Engineer: The target is a bacterial molybdopterin synthase sulfur carrier subunit. The site spans several strands, a short helix, nearby loops and the C-terminal tail.

Target sequence: MPRVDVELPSVLTGLLGVPRVVPVEASCLADALRELSELHPTIDVHLFDETGGFREHVLCFHNDTNTRWLDGTDVALADGDRITIMQAVSGG

Starting 77-residue minibinder: MSESDRLENRFLEVMYEVADVINAGKASPEKKKELVAKFKAIIAEQKKLSPRMAKIYEQMANENMDEFDRAYARQNQ

Computed backbone of the complex, before any changes:
Amino acid sequence: MPRVDVELPSVLTGLLGVPRVVPVEASCLADALRELSELHPTIDVHLFDETGGFREHVLCFHNDTNTRWLDGTDVALADGDRITIMQAVSGG
Amino acid sequence: MSESDRLENRFLEVMYEVADVINAGKASPEKKKELVAKFKAIIAEQKKLSPRMAKIYEQMANENMDEFDRAYARQNQ
């Protein structure tokens, strides 16, 4: 099972007291996010909407590639990968 | 609060400033130059801590400045 690190936004870790980096074991991005939610359920409302998709202003990078432009395609993970969750701001 | 946390917070603050300028209808080439300089300073500091995160910040800043350019074009139609 690949071991990967999930890095969370500093705003959320400061607000919720969760670690900046959460190690998980998962073979794909969807499983990594599920493991993250199980370990730290307080983050769910900040990252995901009721459909289970990312909220509009939440970005997710696999290593340094933005997964938002993969358009729902699940991402296979390798040992040592990093998933980085960031918050974006859009003009109105 | 770690240095990494402070840089991320500063990065987010610049993104809020960009949104505020766009929403006020005050996008301009002069303002863009100022905002780009702020992004570049943060990215340069992030490169010392994490080249990977600096690449992520760079992608986010580039997209944010593309949005700014589109807003400016709309203001001047």

How do they meet?

Analyst: Binder helix 1 lies against target S10, R20 and the tail around V89, while helix 3 covers target strand residues F61, T84 and M86. All structures and outcomes here are predicted, not measured, and real binding may differ.

Engineer: Is the M15->Q variant a stronger binder?

Analyst: Yes, it is predicted to be stronger, and it becomes the baseline. Methionine on helix 1 rests against target A88 and V89. Glutamine still touches V89 and also hydrogen-bonds to its backbone, suggesting that the exposed tail welcomes a polar partner.

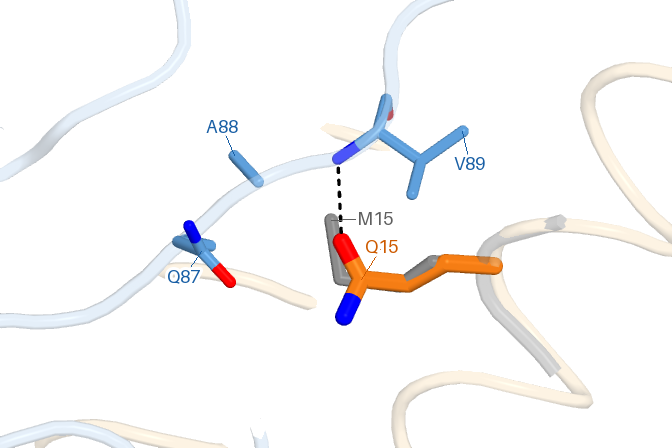
M15->Q beside target Q87, A88 and V89, with the old side chain gray, the new one orange and target residues blue. Dashes in these pictures mark polar contacts in a single prediction; the discussion ignores those that don't recur across predictions.

Engineer: If E8->D goes in, is the complex more or less stable?

Analyst: Less stable, by prediction. On helix 1, glutamate touches target P9, S10 and M86, hydrogen-bonds to the S10 backbone and forms a salt bridge with R20. Aspartate keeps the bridge and S10 packing but seems too short for the rest.

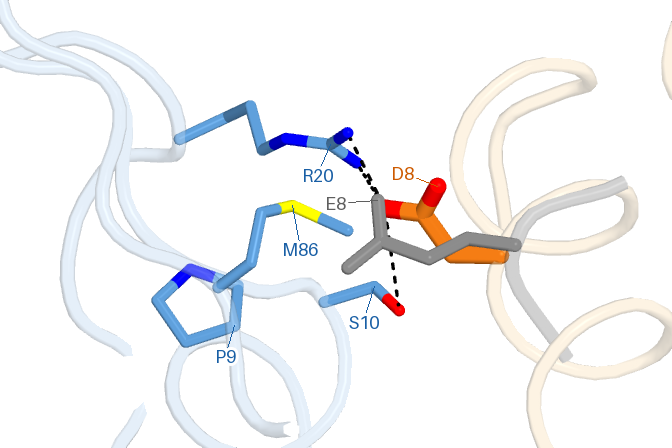
E8->D beside target P9, S10, R20 and M86.

Engineer: How's binding affected by E8->D + L12->M?

Analyst: Negatively, in the prediction. L12 on helix 1 only grazes target V11 and V89, whereas methionine settles against Q87, and binder S4 gains a hydrogen bond to target R20. Those gains apparently can't offset aspartate again losing target P9, M86 and the S10 backbone bond.

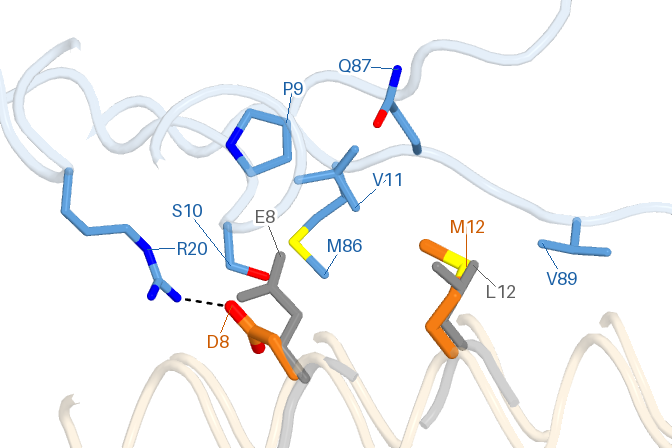
E8->D + L12->M near target S10, R20, M86 and Q87.

Engineer: Suppose L12->M + E63->M is present. Is the binder poorer?

Analyst: No, it is expected to be better, and both substitutions join the baseline. M12 again meets target Q87. On helix 3, E63 has no steady partner, while methionine reaches target L59 and G92. Binder Q15 moves its backbone bond from target V89 to Q87, binder Q59 gains target F61, and binder M60 loses target A88. Added packing may explain the gain, but neither substitution earns sole credit.

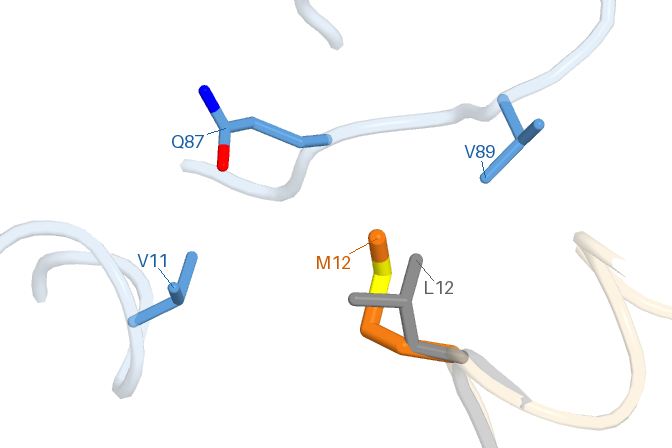
L12->M beside target V11, Q87 and V89.

Engineer: Does Y16->S + A19->L make a stronger binder?

Analyst: No, predicted binding is about the same, so the baseline stays. Serine gives up most of tyrosine's contact with target V89, while leucine, a turn along helix 1, packs against the valine that alanine only brushes. One hydrophobic contact may replace the other.

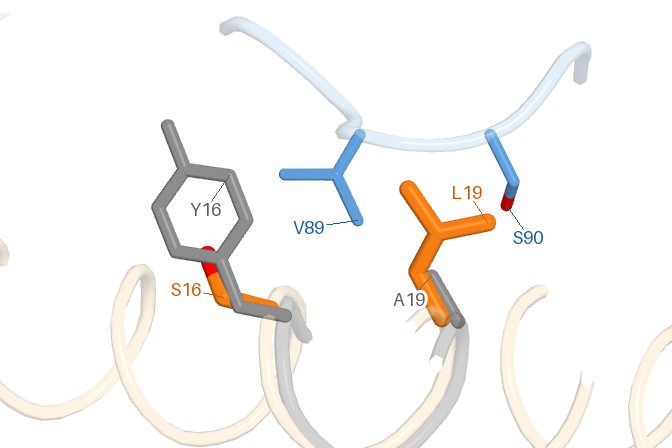
Y16->S + A19->L beside target V89 and S90.

Engineer: With M12->I + M60->F, is the complex more or less stable?

Analyst: Far less stable, as modelled. In the baseline, M12 touches target Q87, and M60 on helix 3 nestles against target L59, F61 and M86. The variant can't be placed reliably, so its contacts are unknown. A rigid ring or branched isoleucine may fit poorly where flexible methionine sits.

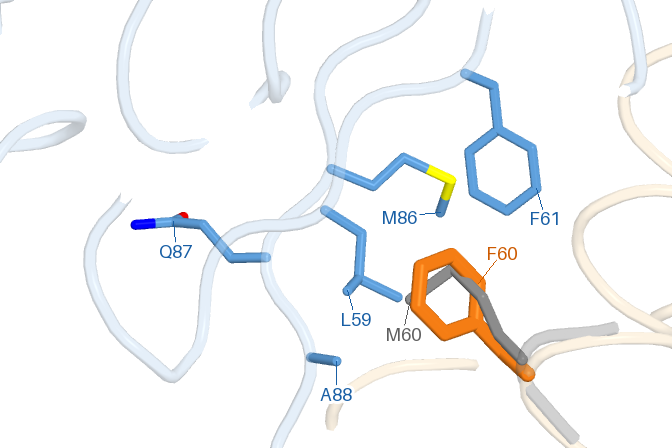
M60->F near target L59, F61 and M86.

Engineer: How does M12->S + K47->A affect binding?

Analyst: The predicted effect is negative. Small serine loses methionine's contact with target Q87, and binder Q15 loses its bond to that residue's backbone. Binder N23 and N64 gain bonds to the backbone of target G92 and V89, apparently without compensating. Position 47 on helix 2 has no steady target contact either way, though it could matter indirectly.

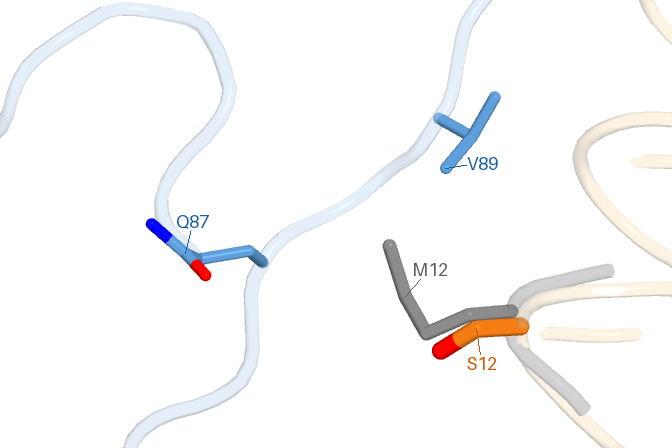
M12->S beside target Q87 and V89.

Engineer: Suppose the current baseline carries E8->D. Does it become a poorer binder?

Analyst: Yes, the prediction is poorer here too. Aspartate retains the salt bridge to target R20 but loses P9, M86 and the S10 backbone bond. Binder Q15 also loses its bond to target Q87, and binder Y57 leaves target M86. Charge alone seems insufficient.

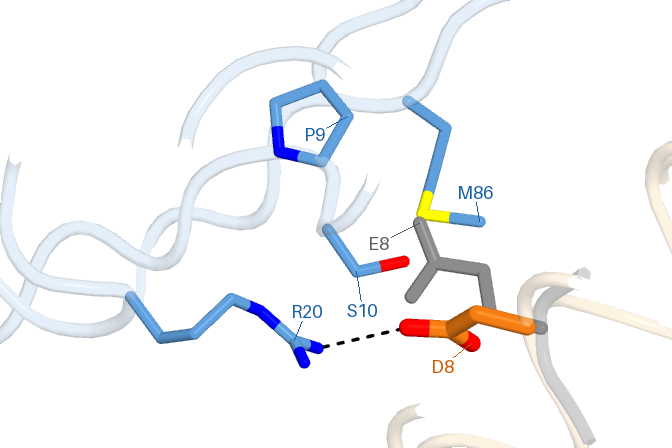
E8->D with target P9, S10, R20 and M86.

Engineer: Is the D5->S + R52->K design a stronger binder?

Analyst: No, it is predicted to be much weaker. D5 on helix 1 touches target S10 and pairs with R20, but serine hardly reaches either. R52 on helix 3 forms a salt bridge with target E7, hydrogen-bonds to T84 and lies against N63 and R82, despite R82's like charge. Lysine merely skims target D64, and binder K55 stops packing there. Arginine's broad head may matter, though the substitutions aren't separated.

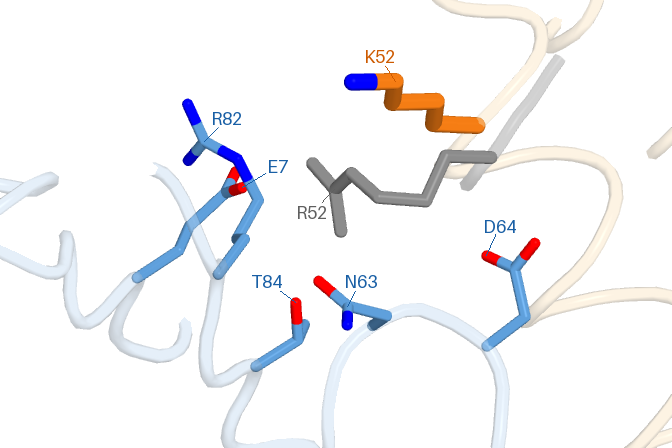
R52->K near target E7, D64, R82 and T84.

Engineer: If M53->T + M60->S goes in, does the complex gain or lose stability?

Analyst: It is expected to lose a great deal. These helix 3 methionines cover target L59, F61, T84 and M86. With smaller, polar replacements the binder shifts: T53 grazes target V45, and S60 hydrogen-bonds to target H46. Binder E8 loses target M86, and the bonds from binder Q15 and Q59 disappear. The hydrophobic cover probably holds the binder in register.

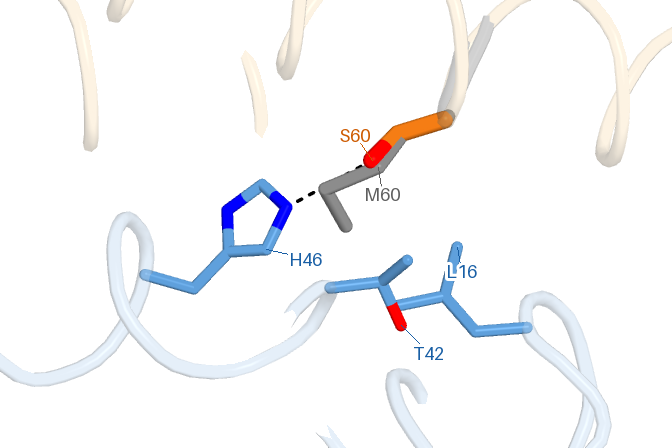
M60->S near target L16, T42 and H46, with the old binder laid onto the new pose.

Engineer: What does E8->S do to binding?

Analyst: It sharply weakens predicted binding. No dependable arrangement emerges to show new contacts. Serine has neither glutamate's charge for target R20 nor its reach toward P9 and M86, which may explain a heavier cost than aspartate's.

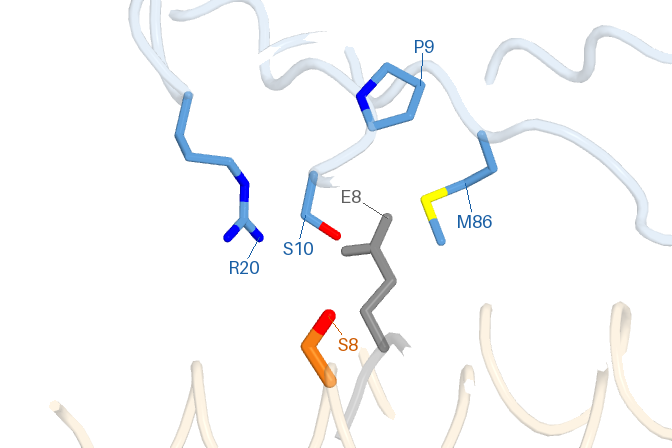
E8->S beside target P9, S10, R20 and M86.

Engineer: Suppose I56->H is present. Does the binder get poorer?

Analyst: Yes, far poorer, by prediction. Isoleucine on helix 3 sits against target F61, D64 and T84. The variant's placement is uncertain, but a polar ring plausibly suits this packed spot less than a compact hydrocarbon does.

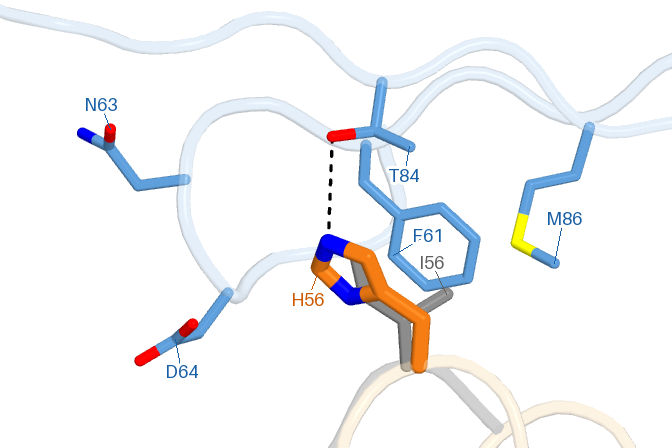
I56->H near target F61, D64 and T84.

Engineer: Does Q59->M + E67->S bind more strongly?

Analyst: No, modelled binding is much weaker. Both positions lie on helix 3. Methionine keeps glutamine's contact with target F61 but can't make its hydrogen bond to the D64 backbone. E67 lightly touches target S90, while serine has no lasting partner. The missing bond may contribute, but these contacts don't fully explain so large a drop.

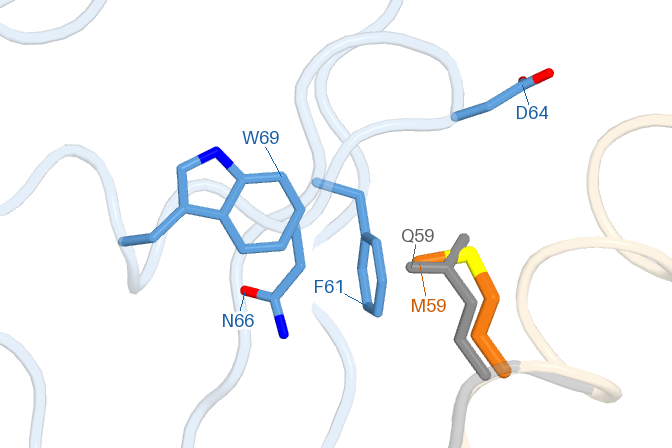
Q59->M beside target F61, D64, N66 and W69.

Engineer: And with Q59->M + E67->I, is the complex more or less stable?

Analyst: Less stable than the baseline, as computed. The bond to target D64 is again missing, but isoleucine rests against target G91. Only position 67 differs from the previous design, so that tail contact may be what softens the loss.

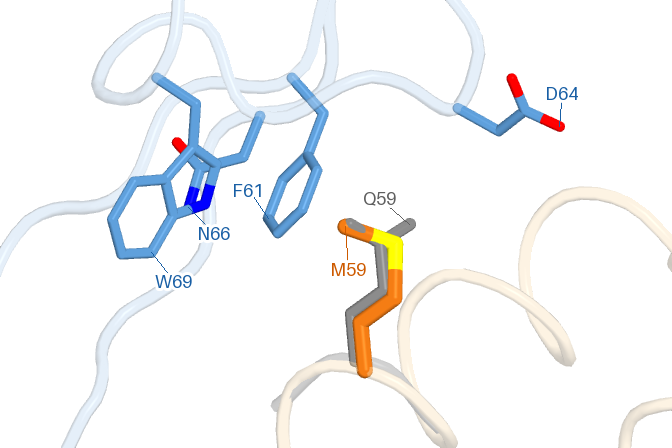
Q59->M with target F61, D64, N66 and W69.

Engineer: How's binding affected by N23->R + F39->Y?

Analyst: Positively, in the prediction, and both enter the baseline. N23 on helix 1 has no steady partner, whereas the longer arginine hydrogen-bonds to the backbone of target S90 and lies against G91. Binder Q15 and E67 gain backbone bonds to target V89 and G91. Position 39 on helix 2 makes no lasting target contact before or after. A better grip on the tail is the likely reason, though tyrosine could help indirectly.

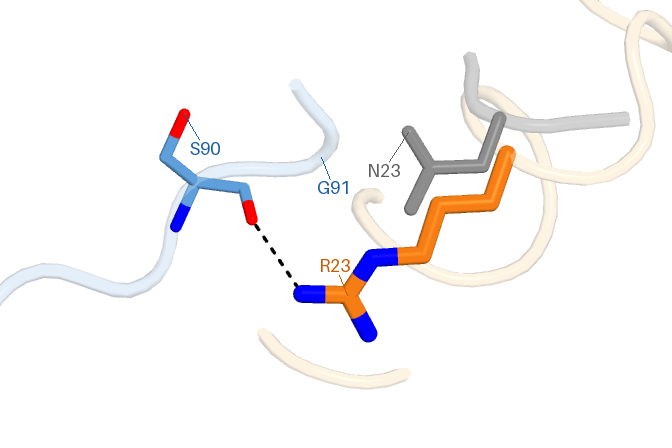
N23->R beside target S90 and G91.

Engineer: Suppose I56->F + Y57->V is present. Is this a poorer binder?

Analyst: Yes, it is expected to be far poorer. In the baseline, I56 fits against target F61, D64 and T84, and its neighbor Y57 against target M86. The variant has no trustworthy placement. Phenylalanine may crowd the surface while valine leaves a gap, but either could be responsible.

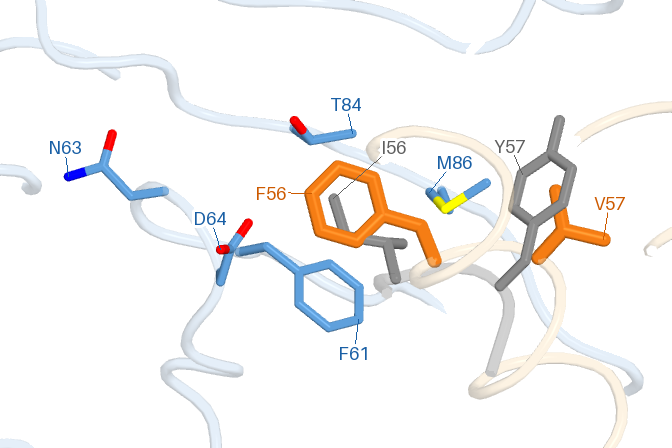
I56->F + Y57->V near target F61, D64, T84 and M86.

Engineer: Which design comes out best overall?

Analyst: The one carrying M15->Q + L12->M + E63->M + N23->R + F39->Y. It is predicted to bind far better than the start, with a confidently modelled interface.

Final sequence: MSESDRLENRFMEVQYEVADVIRAGKASPEKKKELVAKYKAIIAEQKKLSPRMAKIYEQMANMNMDEFDRAYARQNQ

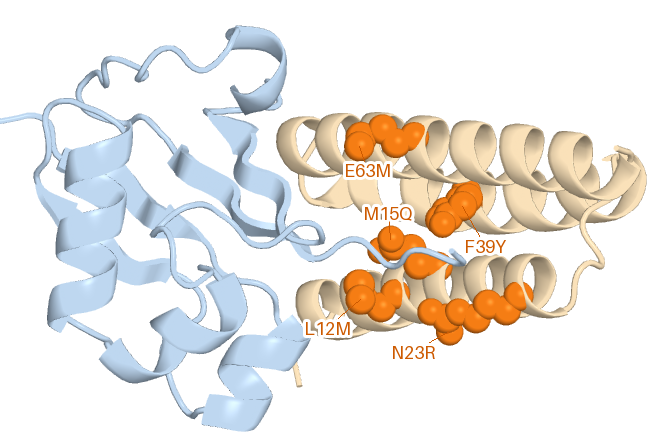
The final complex, with the target pale blue, the binder pale orange and side chains that differ from the start as orange spheres.

Engineer: What does this target want from a binder?

Analyst: The predictions favor a hydrophobic face on helix 3, with binder M53, I56, Y57, M60 and M63 covering target L59, F61, T84 and M86. Around it they favor polar groups with enough reach, most clearly binder E8 against target S10 and R20. Binder D5, R52 and Q59 also appear useful, engaging target R20, E7 and the D64 backbone, though that evidence comes from paired substitutions.

Along the target's tail, they favor long side chains that hydrogen-bond to backbone, namely binder Q15 and probably R23, with M12 packing nearby. They disfavor shortening E8, putting histidine at 56, and combinations that shrink the hydrophobic face, introduce phenylalanine at 56 or 60, or remove the hydrogen bond at 59.